# Tuning a minibinder against SUMO

The binder covers a patch of small ubiquitin-related modifier (SUMO) where a strand runs beside a helix, with hydrophobic side chains between them and positive charges around the rim.

The target sequence: MDSEEEKKEDKGEHINLKVKDQDNAEVHFKVKMGTKFKKIFDAFLQRKSLQPGSVRFLFDGERVREDQTPQELDMEDGDSLDVMMEQVGGK

The starting 66-residue minibinder: SPEEGISDDELDDFLFYLMQLVQDNPEFAKEYKKNENLSDRELAVKFPDEVKAYKAYLEAKMKAAQ

In silico complex, binder last:
Amino acid sequence: MDSEEEKKEDKGEHINLKVKDQDNAEVHFKVKMGTKFKKIFDAFLQRKSLQPGSVRFLFDGERVREDQTPQELDMEDGDSLDVMMEQVGGK
Amino acid sequence: SPEEGISDDELDDFLFYLMQLVQDNPEFAKEYKKNENLSDRELAVKFPDEVKAYKAYLEAKMKAAQ
């Protein structure tokens, strides 16, 4: 099965991914479908001056792990993650 | 052209950084828009000052982590 897949001009497989905090502020990231979320999370934390572990990231209400990728979650261009403050000592 | 020694991994990271500049700088966003059809490596060639800023950012980040 020899599919020729010459994808030359399709945006280099990058998508725009939004990360929305509880104030509806959005940070946009341009990433490949195979980019690990660790890169996005680290950049978001640094940009917002947040400590690691202080927030969690959700897609469709489900927690996203840093070793996952947009491809694994079937994300599309323009999709967004929601950011929620992590509950310290609680649920 | 493998300019400035940007590896494929660094190129992806540079583009990630470049998008942050676009969001923070409306005037730069206009320049980026004119060139958004360029390939990843062509963008690095087109924006050499931004490549330099990205590498400086990385060095500062690495130092802060130590």

The binder's first helix lies along target residues H28 to K32 on the strand and K39 to R47 on the helix, while its third helix reaches target Q46. Every structure and effect on binding described here comes from computation, not experiment. Each round makes substitutions in the baseline, the best design so far.

Round 1. Following F16D/Q20D, the complex shows impaired predicted binding. In the baseline, binder F16 nestles among target F29, V31, K39, I40 and A43, while binder Q20 touches target F29 and hydrogen-bonds to the H28 backbone. The variant has no reliable placement on the target. Burying charge is probably costly, but the two substitutions cannot be judged separately here. Neither is kept.

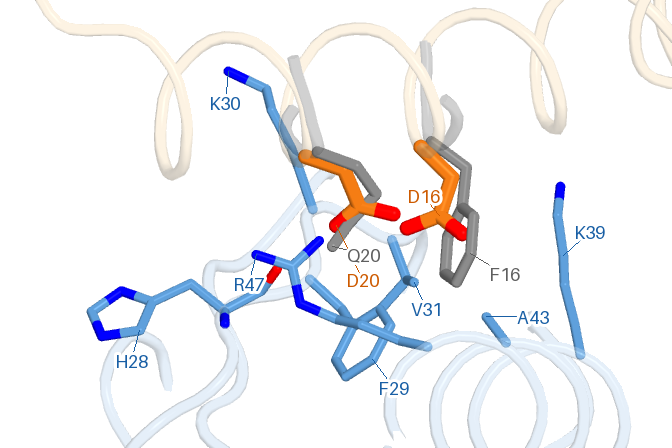
F16D/Q20D laid onto the baseline pose, with old side chains gray, new ones orange and target residues, including F29, V31 and A43, blue. Here and below, any dashes link polar atoms that lie close in one sampled model; only those that persist from model to model count as bonds in the text.

Round 2. Applied to this binder, A44Y is predicted to be neutral for binding. Neither alanine nor the much larger tyrosine makes lasting contact with the target from this third-helix position, and the baseline stands.

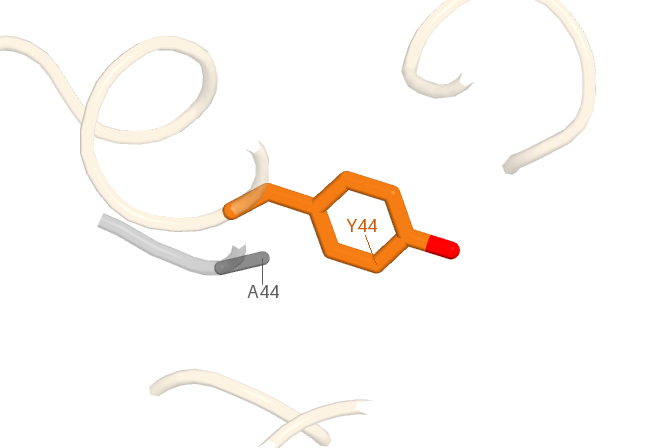
A44Y, with no target residue close enough to draw.

Round 3. Next comes M19Q/Q23A. Predicted verdict: a loss. Binder M19 originally rests against target K30, and binder Q23 lies against target H28 and hydrogen-bonds to its backbone. With both replaced, the model cannot settle on a pose. A weaker hold on the strand is plausible, though either substitution could be responsible. Both are dropped.

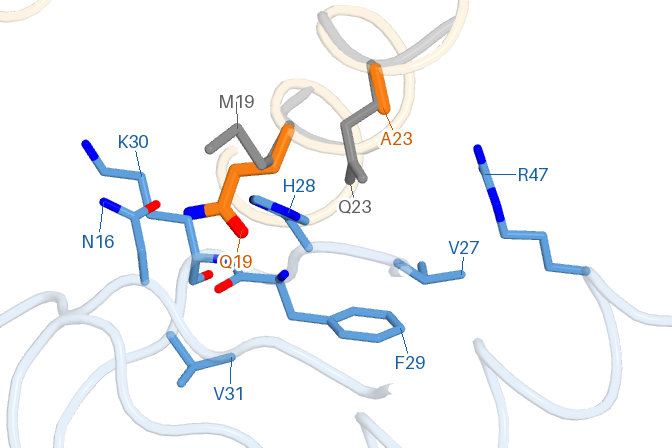
M19Q/Q23A laid onto the baseline pose, beside target H28, F29 and K30.

Round 4. In this binder, F16E reduces predicted binding. A carboxylate replaces the ring that sat between the target's strand and helix, and the docking becomes uncertain. Glutamate presumably gains too little in this greasy pocket to pay for shedding its water. F16 stays.

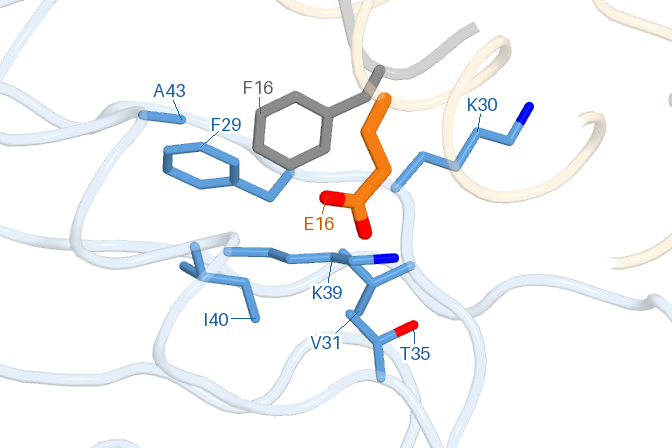
F16E with target F29, V31, K39, I40 and A43.

Round 5. Following F16A, modelled binding is impaired. Alanine adds no charge, yet it too leaves the binder without a dependable pose. Its methyl group is probably too small to span target F29, V31 and I40 as the ring does. The baseline is unchanged.

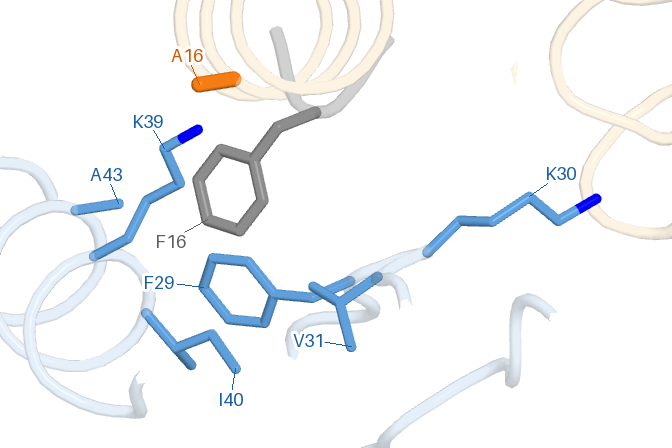
F16A with target F29, V31, I40 and A43.

Round 6. F16Y is predicted to be detrimental to binding. Tyrosine keeps the ring and adds only a hydroxyl, but no convincing complex emerges. Together with glutamate and alanine, this suggests a pocket that needs both bulk and a nonpolar tip. Phenylalanine is retained.

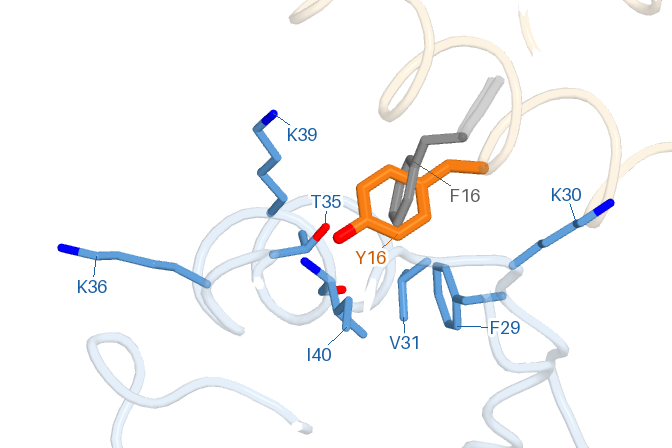
F16Y with target F29, V31, K39 and I40.

Round 7. The substitution is L21I. Computed verdict: a gain. Neither leucine nor its beta-branched isomer steadily touches the target from this first-helix position, so the contacts do not explain the result. L21I joins the baseline.

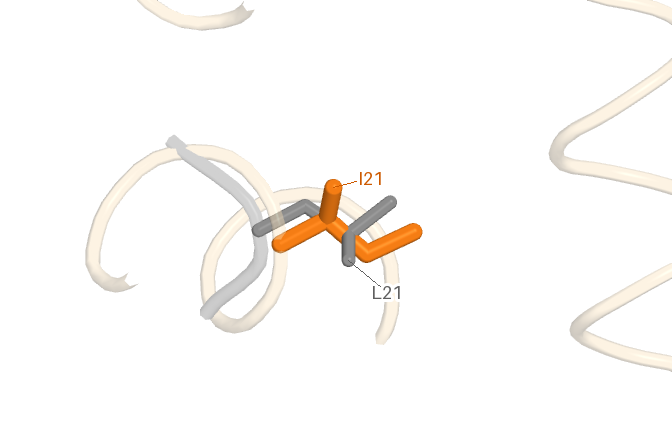
L21I, with no target residue within drawing range.

Round 8. In this binder, P48G boosts predicted binding. This third-helix position makes no steady target contact before or after, but the pose shifts. Binder L58 and M62 now lean on target Q46, while binder Y32 loses a hydrogen bond to target K30. Trading rigid proline for flexible glycine may let the third helix settle against the target. P48G is carried forward.

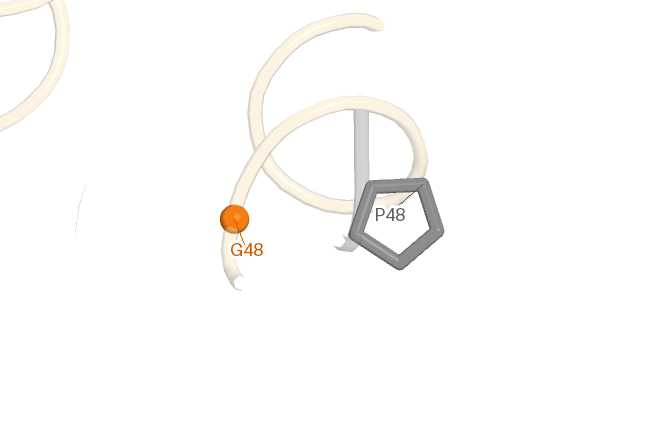
P48G, with no target residue near enough to show.

Round 9. Following M19W/Q20W, predicted binding is severely impaired. In the baseline, binder M19 meets target K30, and binder Q20 engages target H28, F29 and R47. With tryptophan at both positions, no trustworthy pose remains. Two large neighboring rings may crowd the interface, though neither is tested alone. The pair is discarded.

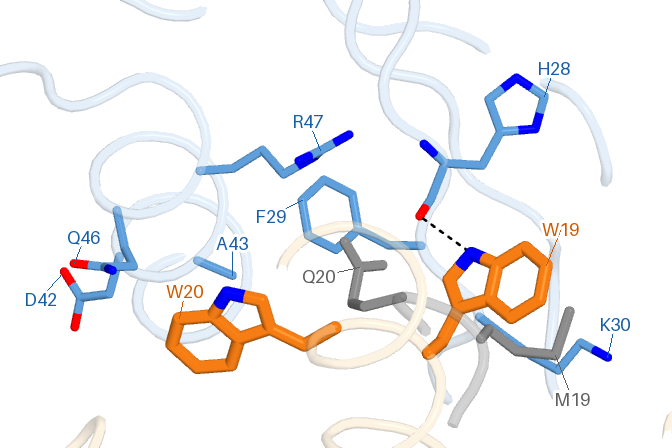
M19W/Q20W with target H28, F29, K30 and R47.

Round 10. Applied to this binder, Y54R is expected to be neutral for binding. Neither residue holds a target contact. Farther along the third helix, binder K61 gains contact with target Q46 as binder L58 loses it, and binder M62 reaches target D42. These changes may roughly cancel, and Y54 stays.

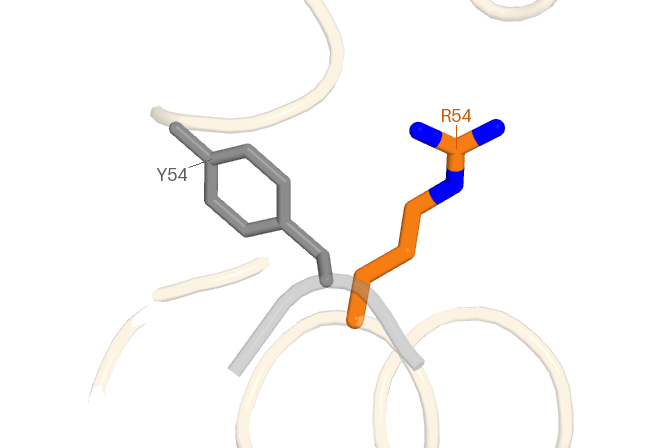
Y54R, with no target residue close enough to appear.

Round 11. Next is E36R. Predicted verdict: a large loss. This loop position has no stable target contact with either charge, although binder Q20 loses its hydrogen bond to target R47. Added positive charge may suit this basic site poorly, but Y54R was tolerated, and the contacts leave the size of the loss unexplained. E36 is retained.

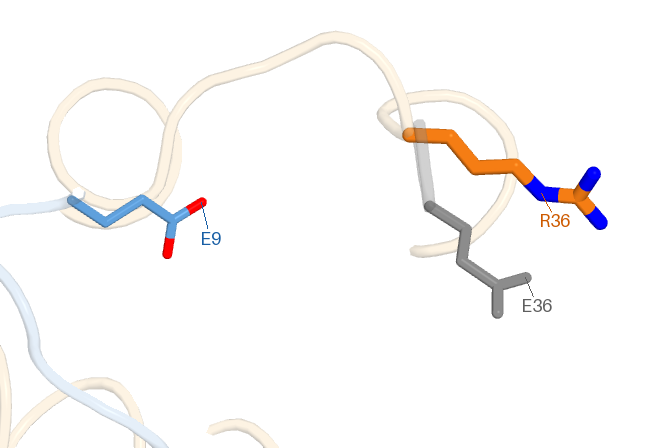
E36R with target E9.

Round 12. In this binder, D12E/Q20G sharply reduces modelled binding. Binder D12 forms a salt bridge with target K32 and a hydrogen bond with target H14, whereas the longer glutamate turns to target T35 and K39. Glycine at binder position 20 gives up target H28 and F29 and only grazes R47. Binder Q23 trades packing against target H28 for a hydrogen bond to the target's E26 backbone, and binder D40 pairs with target K30. The new contacts apparently fail to compensate, and either substitution may be at fault. Neither is kept.

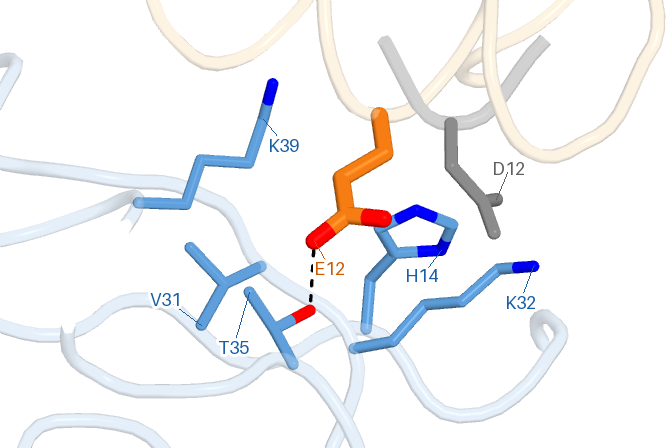
D12E with target H14, K32, T35 and K39.

Round 13. Following D13S/Q20Y, the complex shows weaker predicted binding. Serine loses the salt bridge from binder D13 to target K39. Tyrosine lies against target A43 and R47 but lacks glutamine's hydrogen bonds. The pose shifts, linking binder Q23 to target R47 and binder D40 to target K30. However, binder D12 loses its salt bridge, and binder F16 and L58 slip off target I40 and Q46, respectively. The cost cannot be assigned to one substitution, and the baseline stands.

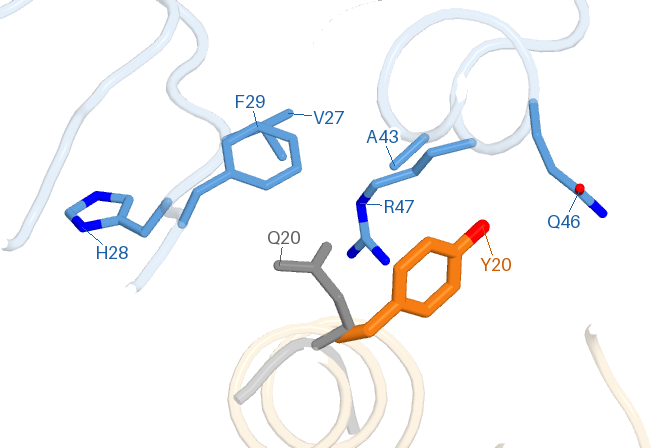
Q20Y with target H28, F29, A43 and R47.

Round 14. Q23E is predicted to be detrimental to binding. Glutamate still touches target H28 but no longer hydrogen-bonds to its backbone. Unlike an amide, a carboxylate cannot donate a hydrogen bond, so it may leave a poorly satisfied charge against the strand. Q23E is dropped.

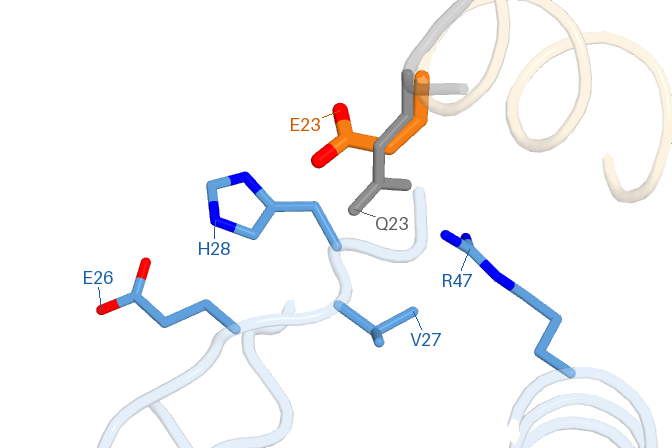
Q23E with target E26, V27, H28 and R47.

Round 15. The substitution is Q20M. Computed verdict: a gain. Methionine gives up glutamine's hydrogen bonds to target H28 and R47 and fits against target F29, A43 and R47. Binder M62 also reaches target L50. A flexible, nonpolar chain seems to suit this part of the groove, perhaps fitting where the rigid rings of earlier paired substitutions could not. Q20M enters the baseline.

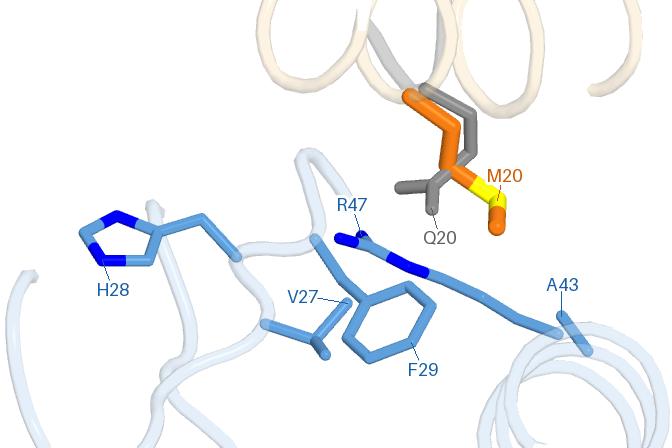
Q20M with target H28, F29, A43 and R47.

Round 16. In this binder, D24W greatly reduces predicted binding. Tryptophan rests on target R47 but cannot replace aspartate's salt bridge to it. Binder L15 gains contact with target H14, while binder K61 loses a hydrogen bond to the target's R47 backbone and binder M62 leaves target L50. Charge pairing appears to matter more here than bulk, and D24 stays.

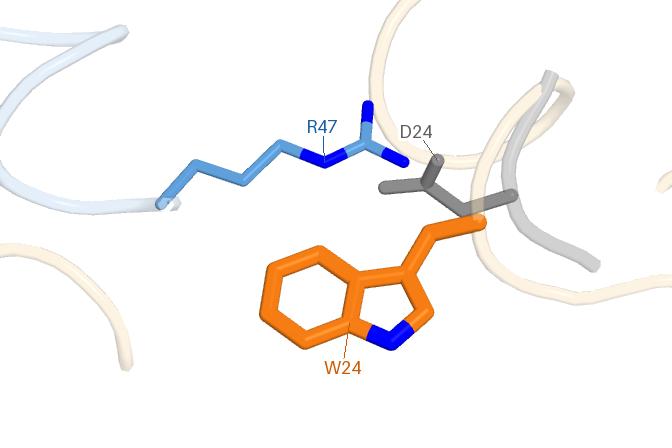
D24W with target R47.

Round 17. Following Q23G/A53E, the complex shows improved predicted binding. Glycine only brushes target H28, losing glutamine's hydrogen bond, but binder M20 now bonds backbone to backbone with that histidine and touches target V27. Binder position 53 has no steady contact either way. The gain comes even though binder K61 approaches the like-charged target R47 and binder M62 loses target L50. Glycine may let the helix draw closer to the strand, or the added negative charge may help. Neither is isolated, and both are carried forward.

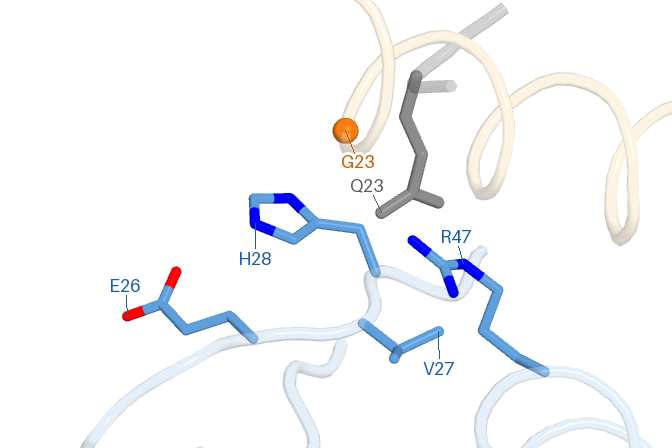
Q23G with target E26, V27, H28 and R47.

Round 18. Applied to this binder, D24R is predicted to be highly detrimental to binding. Arginine still touches target R47, but the salt bridge becomes a meeting of two positive charges. As with tryptophan, losing the charge pair is the likely cause, here with repulsion added. D24 is retained.

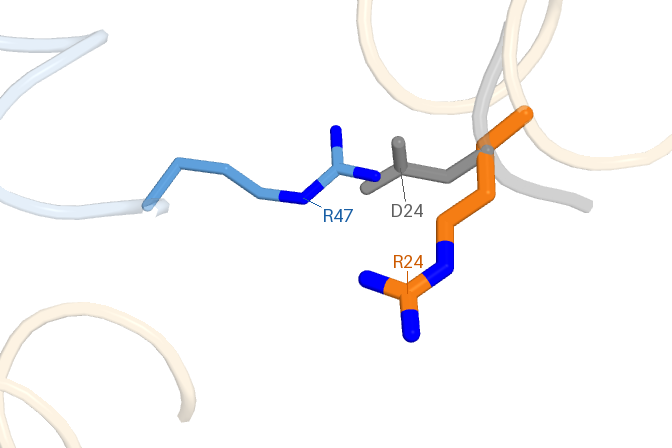
D24R with target R47.

The best design is the baseline from round 17, carrying Q20M/L21I/Q23G/P48G/A53E. Its interface is modelled with confidence, and its predicted binding is far better than the starting design's.

The final sequence: SPEEGISDDELDDFLFYLMMIVGDNPEFAKEYKKNENLSDRELAVKFGDEVKEYKAYLEAKMKAAQ

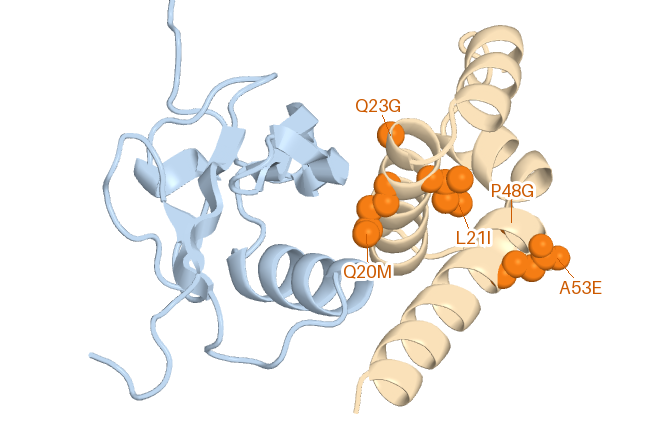
The final complex, with the target pale blue, the binder pale orange and side chains that differ from the start as orange spheres.

What does SUMO want from a binder? The predictions favor a helix with a nonpolar center and acidic flanks. Binder F16 fills the pocket around target F29, V31 and I40, and flexible M20 extends that packing to target V27, F29 and A43. Binder L15 and M19 cover target H14 and K30. On the flanks, binder D12, D13 and D24 pair with target K32, K39 and R47, respectively. From the third helix, binder L58, K61, M62 and A65 add contacts around target Q46, R47 and S49.

The predictions also favor isoleucine at binder position 21 and glycine at 48, neither in steady contact with the target, and the combination of glycine at 23 with glutamate at 53. They argue against shrinking F16 or making it more polar, putting tryptophans at both 19 and 20, placing glutamate at 23 or arginine at 36, and giving up the negative charge at 24.